# Side-chain changes in a minibinder against a Cannabaceae 43kDa postsynaptic protein

The surface covered by the binder lay mostly on the β-strands of its target, a Cannabaceae sequence annotated as a 43kDa postsynaptic protein. Aromatic and aliphatic side chains formed a hydrophobic patch there, bordered by histidines, arginines and an adjoining helix.

Target sequence: MTSTMDDDQVHHGVVNFSIDVKPLSVLANDARQQLPSPVLVHIQFLHQLHYEFAQYTGPRSETMMSSGGHLVSRDGSCQLYLTELKSFYLSFSLLSPELSKLGVAQDMHQEIVGRIVECANNVKADRNVMLVPIQVEVLRSATIWRCPQCTWELRMRREAALNRRMRRMKRFLVSPAAAVGSGDEAGENNTTTSCSVCLEEFAAGALAVRTPCSHEFHEECLRTWIEKKPSCPLCRFEMPI

Starting sequence of the 67-residue minibinder: SRRKEIEELEKRFYELMRRFLNEDEMEEFEADQDAFKEIAPNMTDEEEYFFLMHFIRMIFYIFFAGR

A model of the two together, with the target as the first chain:
């Protein structure tokens, strides 16, 4: 069940990440060298955090504000044998600690390691390859999307709806008979001795409102309640616009 | 701890903004805070502290740069 009638929140926070893993040119030995040697994978990491505000000028257009922060950038490197990268689980056990040293959040480690393993094993490693360099760039970014005009319009729409609901209430000044629970009026009508929002009795001469469902409250109490939830505090009757 | 620093900074920042923003500006600011709360659960405490500092800088720029 989704909130189909809630106003859309035009200010949003979004966290994204991007991971770029690419091989660089391999280093090969001289073809005259016939000694077998293990293939090394050199991994160069760059980890960045980026923060951005994005501001719409209205619902149909956008003006971007400058990003307000410096990136935190960390770099590092490590070397593994290609044979160590044949197993995802071994690769993860070796690389996850290196990612943690760089401040890479744990929830990113599985995807990063998977891409490193795929990248390393897709390099054409013929028998003279000695070194496979891999570059890993990791960006975690946070964006606040905002539309001040949209927020203002939503507030105005909410205020207009509240005012329309409050206009449907009958207003009256509480008489001395109603304030003390006179049998003349209490015997024919619902109880009118107290406001169930604030739990205080009506004072004589106080301004009160009667809902379409025939329940009575202080005007300010009902207005505050309806602003949060457009239903009667006593019986939950939905207040018509 | 970093978590405690974040909570104290958020509280003091909110109290400061409530003092200086009018009702319309305050509503806009609270919507910005709600947007920030959407990203915070996906961050480590160190990441959240970093982004909170930049959030605060941008909020000051948005509401006070023309004064």
């Amino acid at each position: 069940m989704t909130s189909t009638m809630d106003d859309d929140q035009v200010h949003h926070g979004v966290v994204n990440f991007s991971i770029d893993v690419k091989p660089l040119s391999v280093l090969a030995n001289d073809a005259r060298q016939q000694l077998p040697s293990p293939v090394l994978v050199h991994i160069q990491f760059l980890h960045q955090l980026h923060y951005e505000f994005a501001q719409y000028t209205g619902p149909r257009s956008e003006t971007m504000m400058s990003s307000g922060g410096h990136l935190v950038s960390r770099d590092g490197s490590c070397q593994l044998y290609l044979t160590e990268l044949k197993s995802f689980y071994l690769s993860f056990s070796l690389l996850s600690p290196e990612l943690s040293k760089l401040g890479v959040a744990q929830d990113m480690h599985q995807e990063i390691v998977g891409r490193i393993v795929e990248c390393a094993n897709n390099v054409k490693a013929d028998r003279n390859v000695m070194l496979v360099p891999i570059q890993v760039e990791v960006l975690r970014s946070a964006t606040i999307w905002r539309c001040p005009q949209c927020t203002w319009e939503l507030r105005m729409r909410r205020e207009a709806a509240l005012n329309r609901r409050m206009r449907r209430m009958k207003r009256f000044l509480v008489s001395p008979a109603a304030a003390v629970g006179s049998g003349d009026e209490a015997g024919e009508n619902n109880t009118t001795t107290s406001c169930s929002v604030c739990l205080e009795e009506f004072a004589a001469g106080a301004l009160a409102v009667r809902t379409p469902c025939s329940h009575e409250f202080h005007e300010e109490c009902l207005r505050t309640w309806i602003e949060k939830k457009p239903s009667c505090p006593l019986c939950r009757f939905e207040m018509p616009i | 701890s970093r978590r405690k620093e974040i909570e104290e900074l958020e509280k003091r920042f909110y109290e400061l903004m409530r003092r200086f923003l009018n009702e319309d500006e305050m509503e806009e600011f609270e919507a910005d805070q709600d947007a920030f709360k959407e990203i915070a659960p996906n961050m480590t405490d160190e990441e959240e502290y970093f982004f909170l500092m930049h959030f605060i800088r941008m909020i000051f720029y948005i509401f006070f740069a023309g004064r």

The binder met this surface with its second and third helices and the loop between them. Every structure and binding effect described here was predicted by computation, and none was measured. Each mutant was made from, and compared with, the best design so far, called the reference.

## 1. E28D + E38L

Both changes lay in helix 2 of the binder. Glu28 had formed a salt bridge with target Arg146 and rested against Pro148, while Glu38 had touched target His12 and hydrogen-bonded to the backbone of Gly13. Computed against the reference, the pair was strongly negative for binding.

No reliable arrangement of the complex emerged. Aspartate may have been too short for the salt bridge, and a leucine side chain cannot hydrogen-bond, but the two effects could not be separated.

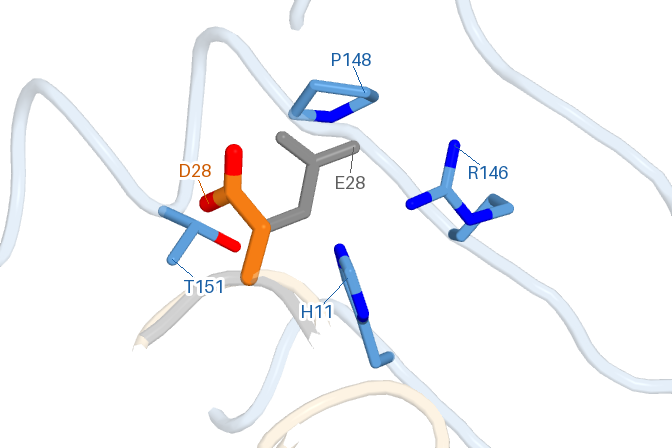
E28D overlaid on the reference pose, with the old side chain in gray, the new one in orange, and target His11, Arg146 and Pro148 in blue. Throughout, dashed lines are the polar contacts of just the one model drawn; the text follows the consensus of the predictions, so the two can differ.

## 2. D24E

Binder Asp24, in helix 2, had paired with target Arg155. With glutamate in its place, the complex was predicted to be about as stable as before, and the change was not kept.

Glu24 preserved the salt bridge and also lay against the arginine. Elsewhere, binder Glu38 gained a hydrogen bond to target Gln9. The flexible Arg155 apparently accommodated an acid of either length.

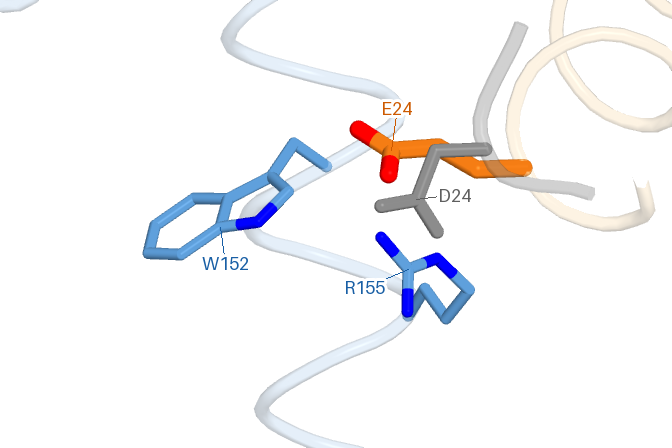
D24E beside target Trp152 and Arg155.

## 3. A35Y

The methyl group of binder Ala35, in helix 2, had sat against target His11, His12 and Ile144. Predicted engagement of the target by the A35Y mutant waned sharply.

The binder could no longer be placed with confidence. The helix probably approached the target too closely here to admit a phenol ring.

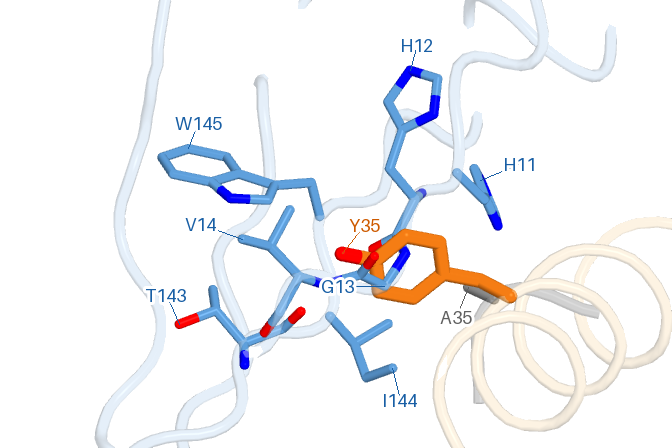
A35Y overlaid on the reference pose, near target His11, His12 and Ile144.

## 4. I39A + F50M

Binder Ile39, in helix 2, had covered target Gly13, Val14 and Val15, and Phe50, in helix 3, had contacted target Leu49, His70, Leu71 and Val72. After both changes, the binder showed a large loss in predicted affinity.

Its position on the target was uncertain. Both changes reduced hydrophobic bulk facing the strands, so either could have loosened the fit.

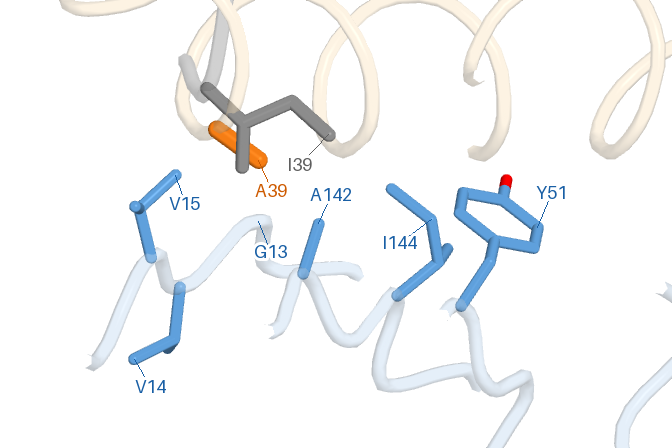
I39A overlaid on the reference pose, near target Gly13, Val14 and Val15.

## 5. E47L

Binder Glu47, in helix 3, had leaned on target Leu49 and formed a salt bridge with Arg140. The computed effect of leucine here was strongly unfavorable for binding.

No dependable model of the complex resulted. Leucine could in principle have kept the nonpolar contact, which suggested that the charge pairing with target Arg140 was what mattered.

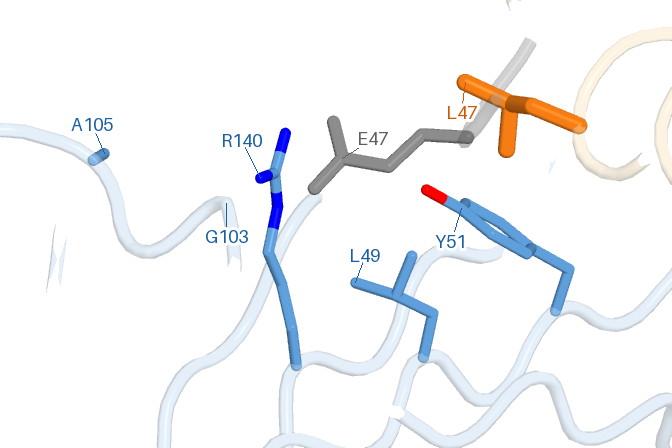
E47L with target Leu49, Tyr51 and Arg140.

## 6. M43Q + F55M

Met43, in the binder's connecting loop, had only grazed target Val15, Arg140 and Ala142, whereas Phe55, in helix 3, had pressed against target Phe53. With both changes, the complex was expected to be far less stable.

The new contacts could not be established. Losing the aromatic pairing was a plausible cause, although a more polar residue in the loop may also have contributed.

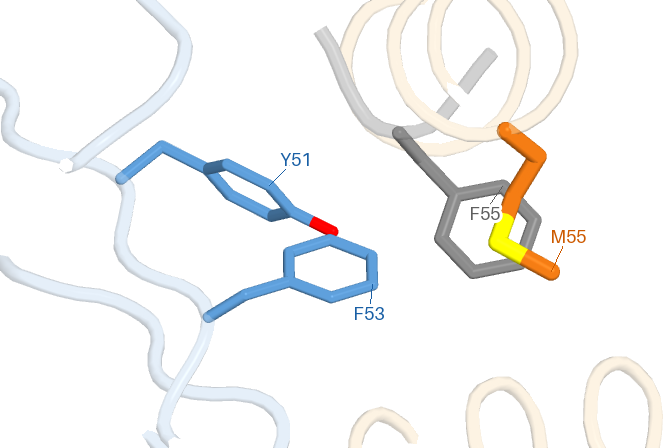
F55M overlaid on the reference pose, beside target Tyr51 and Phe53.

## 7. D32E + E38L

In helix 2, binder Asp32 had linked target His11, by a hydrogen bond, and Arg146, by a salt bridge. Binder Glu38 had bonded to the backbone of target Gly13. Modelled engagement by the double mutant fell steeply.

No trustworthy binding mode was found. E38L had now appeared in two unfavorable mutants, but each also altered an acid facing target Arg146, so its own effect remained unknown.

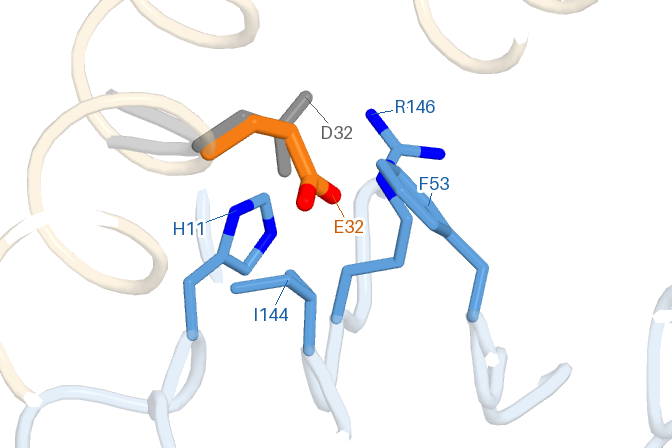
D32E overlaid on the reference pose, near target His11, Ile144 and Arg146.

## 8. M58W

Binder Met58, in helix 3, had lain against target Phe53 and Met65. After M58W, the binder showed a gain in predicted affinity, and this mutant became the reference.

Trp58 contacted target Phe53 and Arg146. Binder Ile39 additionally reached target Ala142 and Ile144, and binder His54 reached Phe53, while binder Phe50 and Ile62 drew away from target Val72 and Arg146, respectively. The broad indole, well suited to aromatic and arginine neighbors, probably covered this patch more fully and reseated the helices.

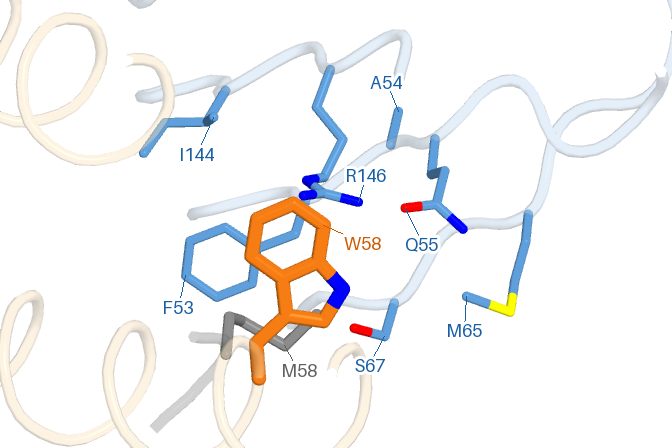
M58W among target Phe53, Met65 and Arg146.

## 9. D32E

In the new reference, binder Asp32 had retained its bonds to target His11 and Arg146 and also lay against that arginine. Computed on its own, D32E was strongly negative for binding.

The complex lacked a well-defined arrangement. Because the charge was unchanged, the extra methylene presumably pushed the carboxylate out of register with its partners. This change might therefore have sufficed to explain mutant 7.

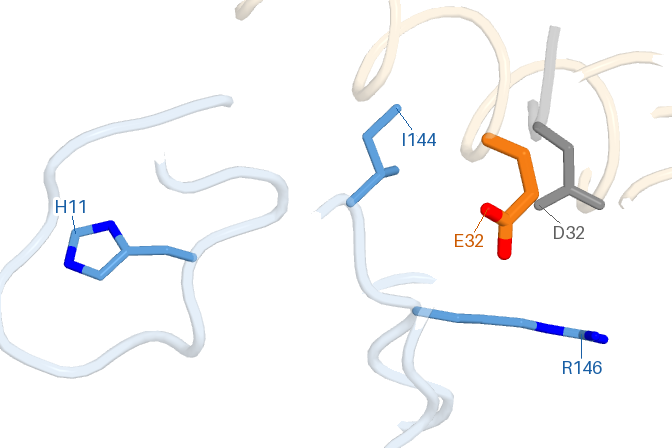
D32E with target His11, Ile144 and Arg146.

## 10. I39W

Binder Ile39 had nestled among target Gly13, Val14, Val15, Ala142 and Ile144. With tryptophan there, the complex was predicted to be much less stable.

No convincing placement was obtained, and the indole was probably too large. Taken with mutant 4, this suggested a site suited to a medium-sized aliphatic residue, although alanine had not been tested alone.

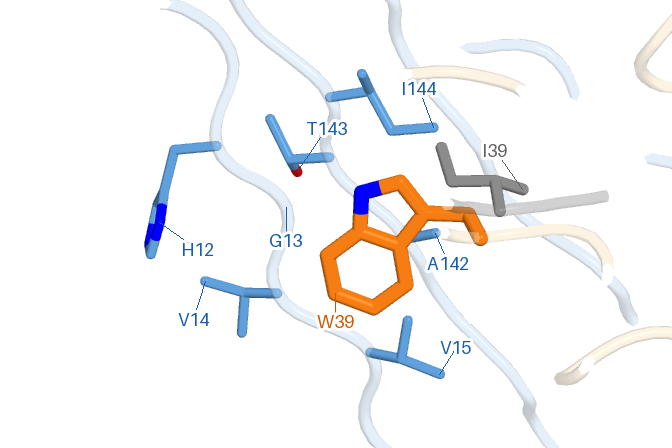
I39W among target Gly13, Val14, Val15, Ala142 and Ile144.

## 11. F55Y

The ring of binder Phe55 had contacted target Phe53 and Ile144. Predicted engagement by the F55Y mutant weakened greatly.

Its contacts could not be assigned reliably. Tyrosine adds only a hydroxyl, which likely met crowding or lacked a hydrogen-bond partner in these nonpolar surroundings.

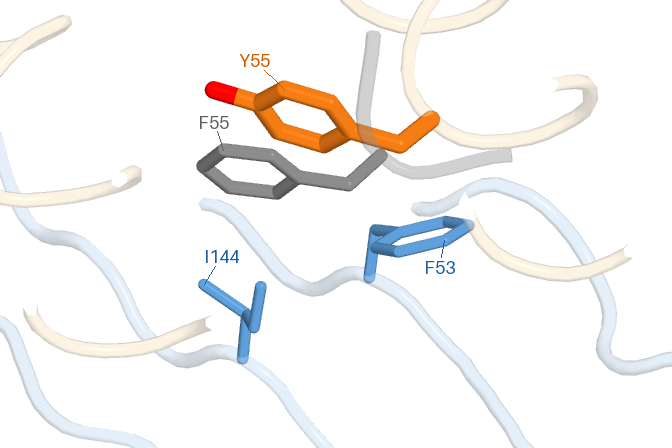
F55Y beside target Phe53 and Ile144.

## 12. F63L

Binder Phe63, late in helix 3, had merely brushed target Arg146. After F63L, the binder showed a large loss in computed affinity relative to the reference.

Leu63 made no consistent contact with the target. Elsewhere, binder Asp24 lost its salt bridge to target Arg155, and binder Glu28 and Ile39 no longer packed against target Arg146 and Ala142, respectively. The position's own contacts did not explain so large an effect, though the ring may have helped to support the helices.

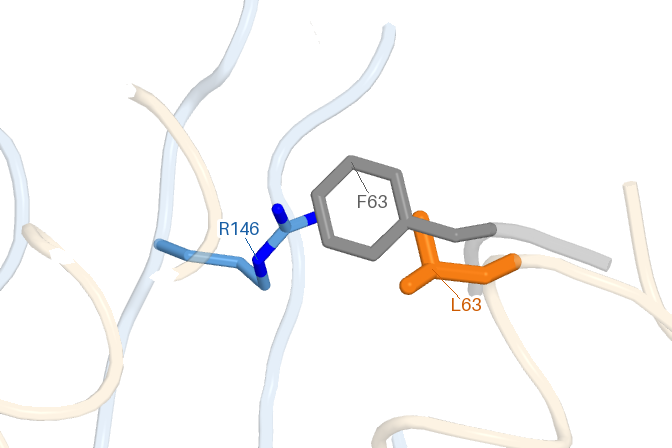
F63L with target Arg146.

## 13. I62G

Binder Ile62, also in helix 3, had made only glancing contact with target Gln55, Met65 and Arg146. The computed outcome of I62G was heavily negative for binding.

The binder's position was left unresolved. Glycine removes the side chain and favors helices poorly, so a less stable helix 3 may have mattered more than those light contacts.

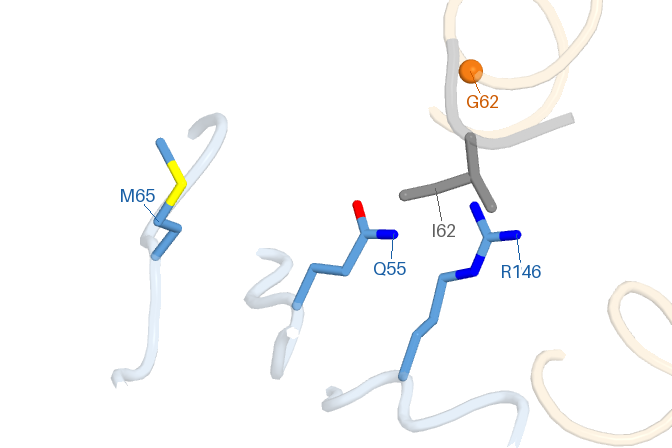
I62G near target Gln55, Met65 and Arg146.

## 14. A31L + T44V

Binder Ala31, in helix 2, had touched target His11, while Thr44, in the binder's loop, had no persistent target contact. With the pair introduced, the complex was expected to be far less stable.

No reliable structure was available to explain the result. Leucine might have crowded the histidine, or the loop might have depended on the threonine hydroxyl.

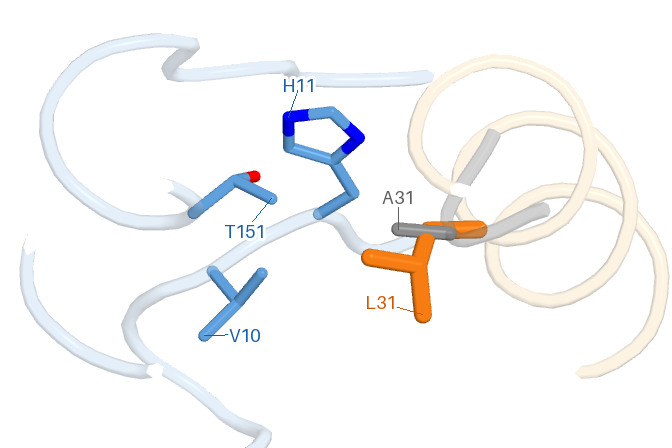
A31L overlaid on the reference pose, near target Val10, His11 and Thr151.

## 15. A31L + E38N

Binder Ala31 had rested on target His11, and binder Glu38 had hydrogen-bonded to the backbone of target Gly13. Predicted engagement by this mutant intensified, and both changes entered the reference.

Leu31 stayed against target His11, while Asn38 only skimmed Gly13. Binder Glu28 gained a backbone hydrogen bond with target His11 but ceased packing against Arg146. Binder Ile62 regained target Arg146, and binder Ala35 lost contact with His11. Leucine may have covered the histidine ring better, but neither change could be credited alone. Its acceptance here pointed toward T44V as the liability in mutant 14, unless Leu31 depended on Asn38.

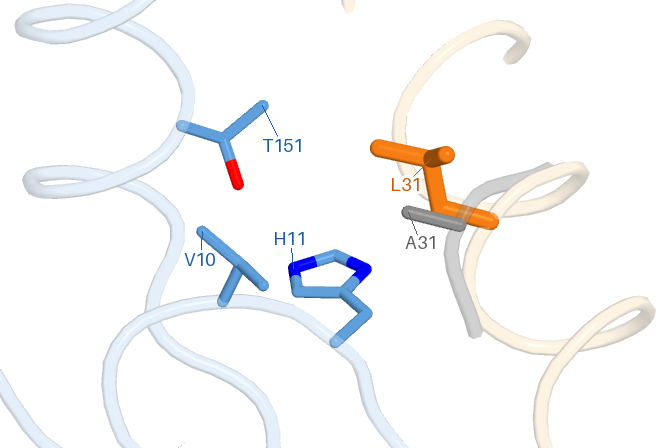
A31L with target Val10, His11 and Thr151.

## 16. F50P

Binder Phe50 had by this stage retained only marginal contact with target Leu71. After F50P, predicted affinity was roughly on a par with the reference, and the change was not kept.

Pro50 sat against target Leu71. Binder Glu28 traded its hydrogen bond with target His11 for packing against Arg146, and binder Ala35 and Ile62 lost contact with target Ile144 and Arg146, respectively. Proline usually disturbs a helix, and the contacts did not explain its tolerance, but the phenyl ring seemed dispensable in this background.

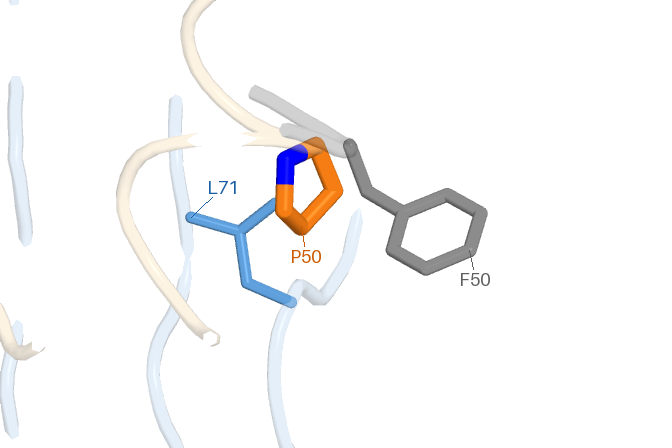
F50P beside target Leu71.

## The final design and the target's preferences

The best design was mutant 15, which carried A31L + E38N + M58W and was predicted to bind far better than the starting design.

Final sequence: SRRKEIEELEKRFYELMRRFLNEDEMEEFELDQDAFKNIAPNMTDEEEYFFLMHFIRWIFYIFFAGR

Its interface was modelled with confidence, with binder Trp58 now spread across target Phe53, Ala54, Gln55, Met65, Ser66 and Ser67.

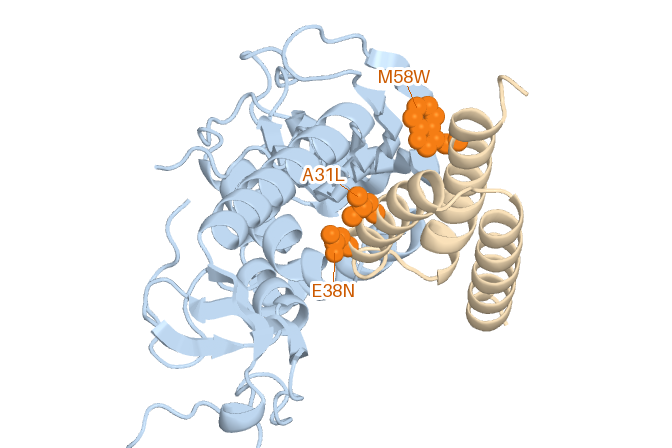
The final complex, with the target in pale blue, the binder in pale orange and the side chains changed by A31L + E38N + M58W as orange spheres.

The predictions favored a closely fitted hydrophobic center over target Phe53, Ala142 and Ile144. On the binder, this meant a small residue at 35, isoleucine at 39, phenylalanine at 55 and tryptophan at 58, alongside Phe51 and His54, which were never varied. Around that center they favored acids facing the target's arginines: aspartate at 32 for Arg146, glutamate at 47 for Arg140, either acid at 24 for Arg155 and, less certainly, glutamate at 28 for Arg146. Binder Leu31 and Asn38 were favored as a pair.

The predictions argued against large aromatics at binder positions 35 and 39, a longer acid at 32, a nonpolar replacement at 47 and a hydroxyl on the ring at 55. They also disfavored trimming binder Ile62 or Phe63, even where those side chains scarcely reached the target.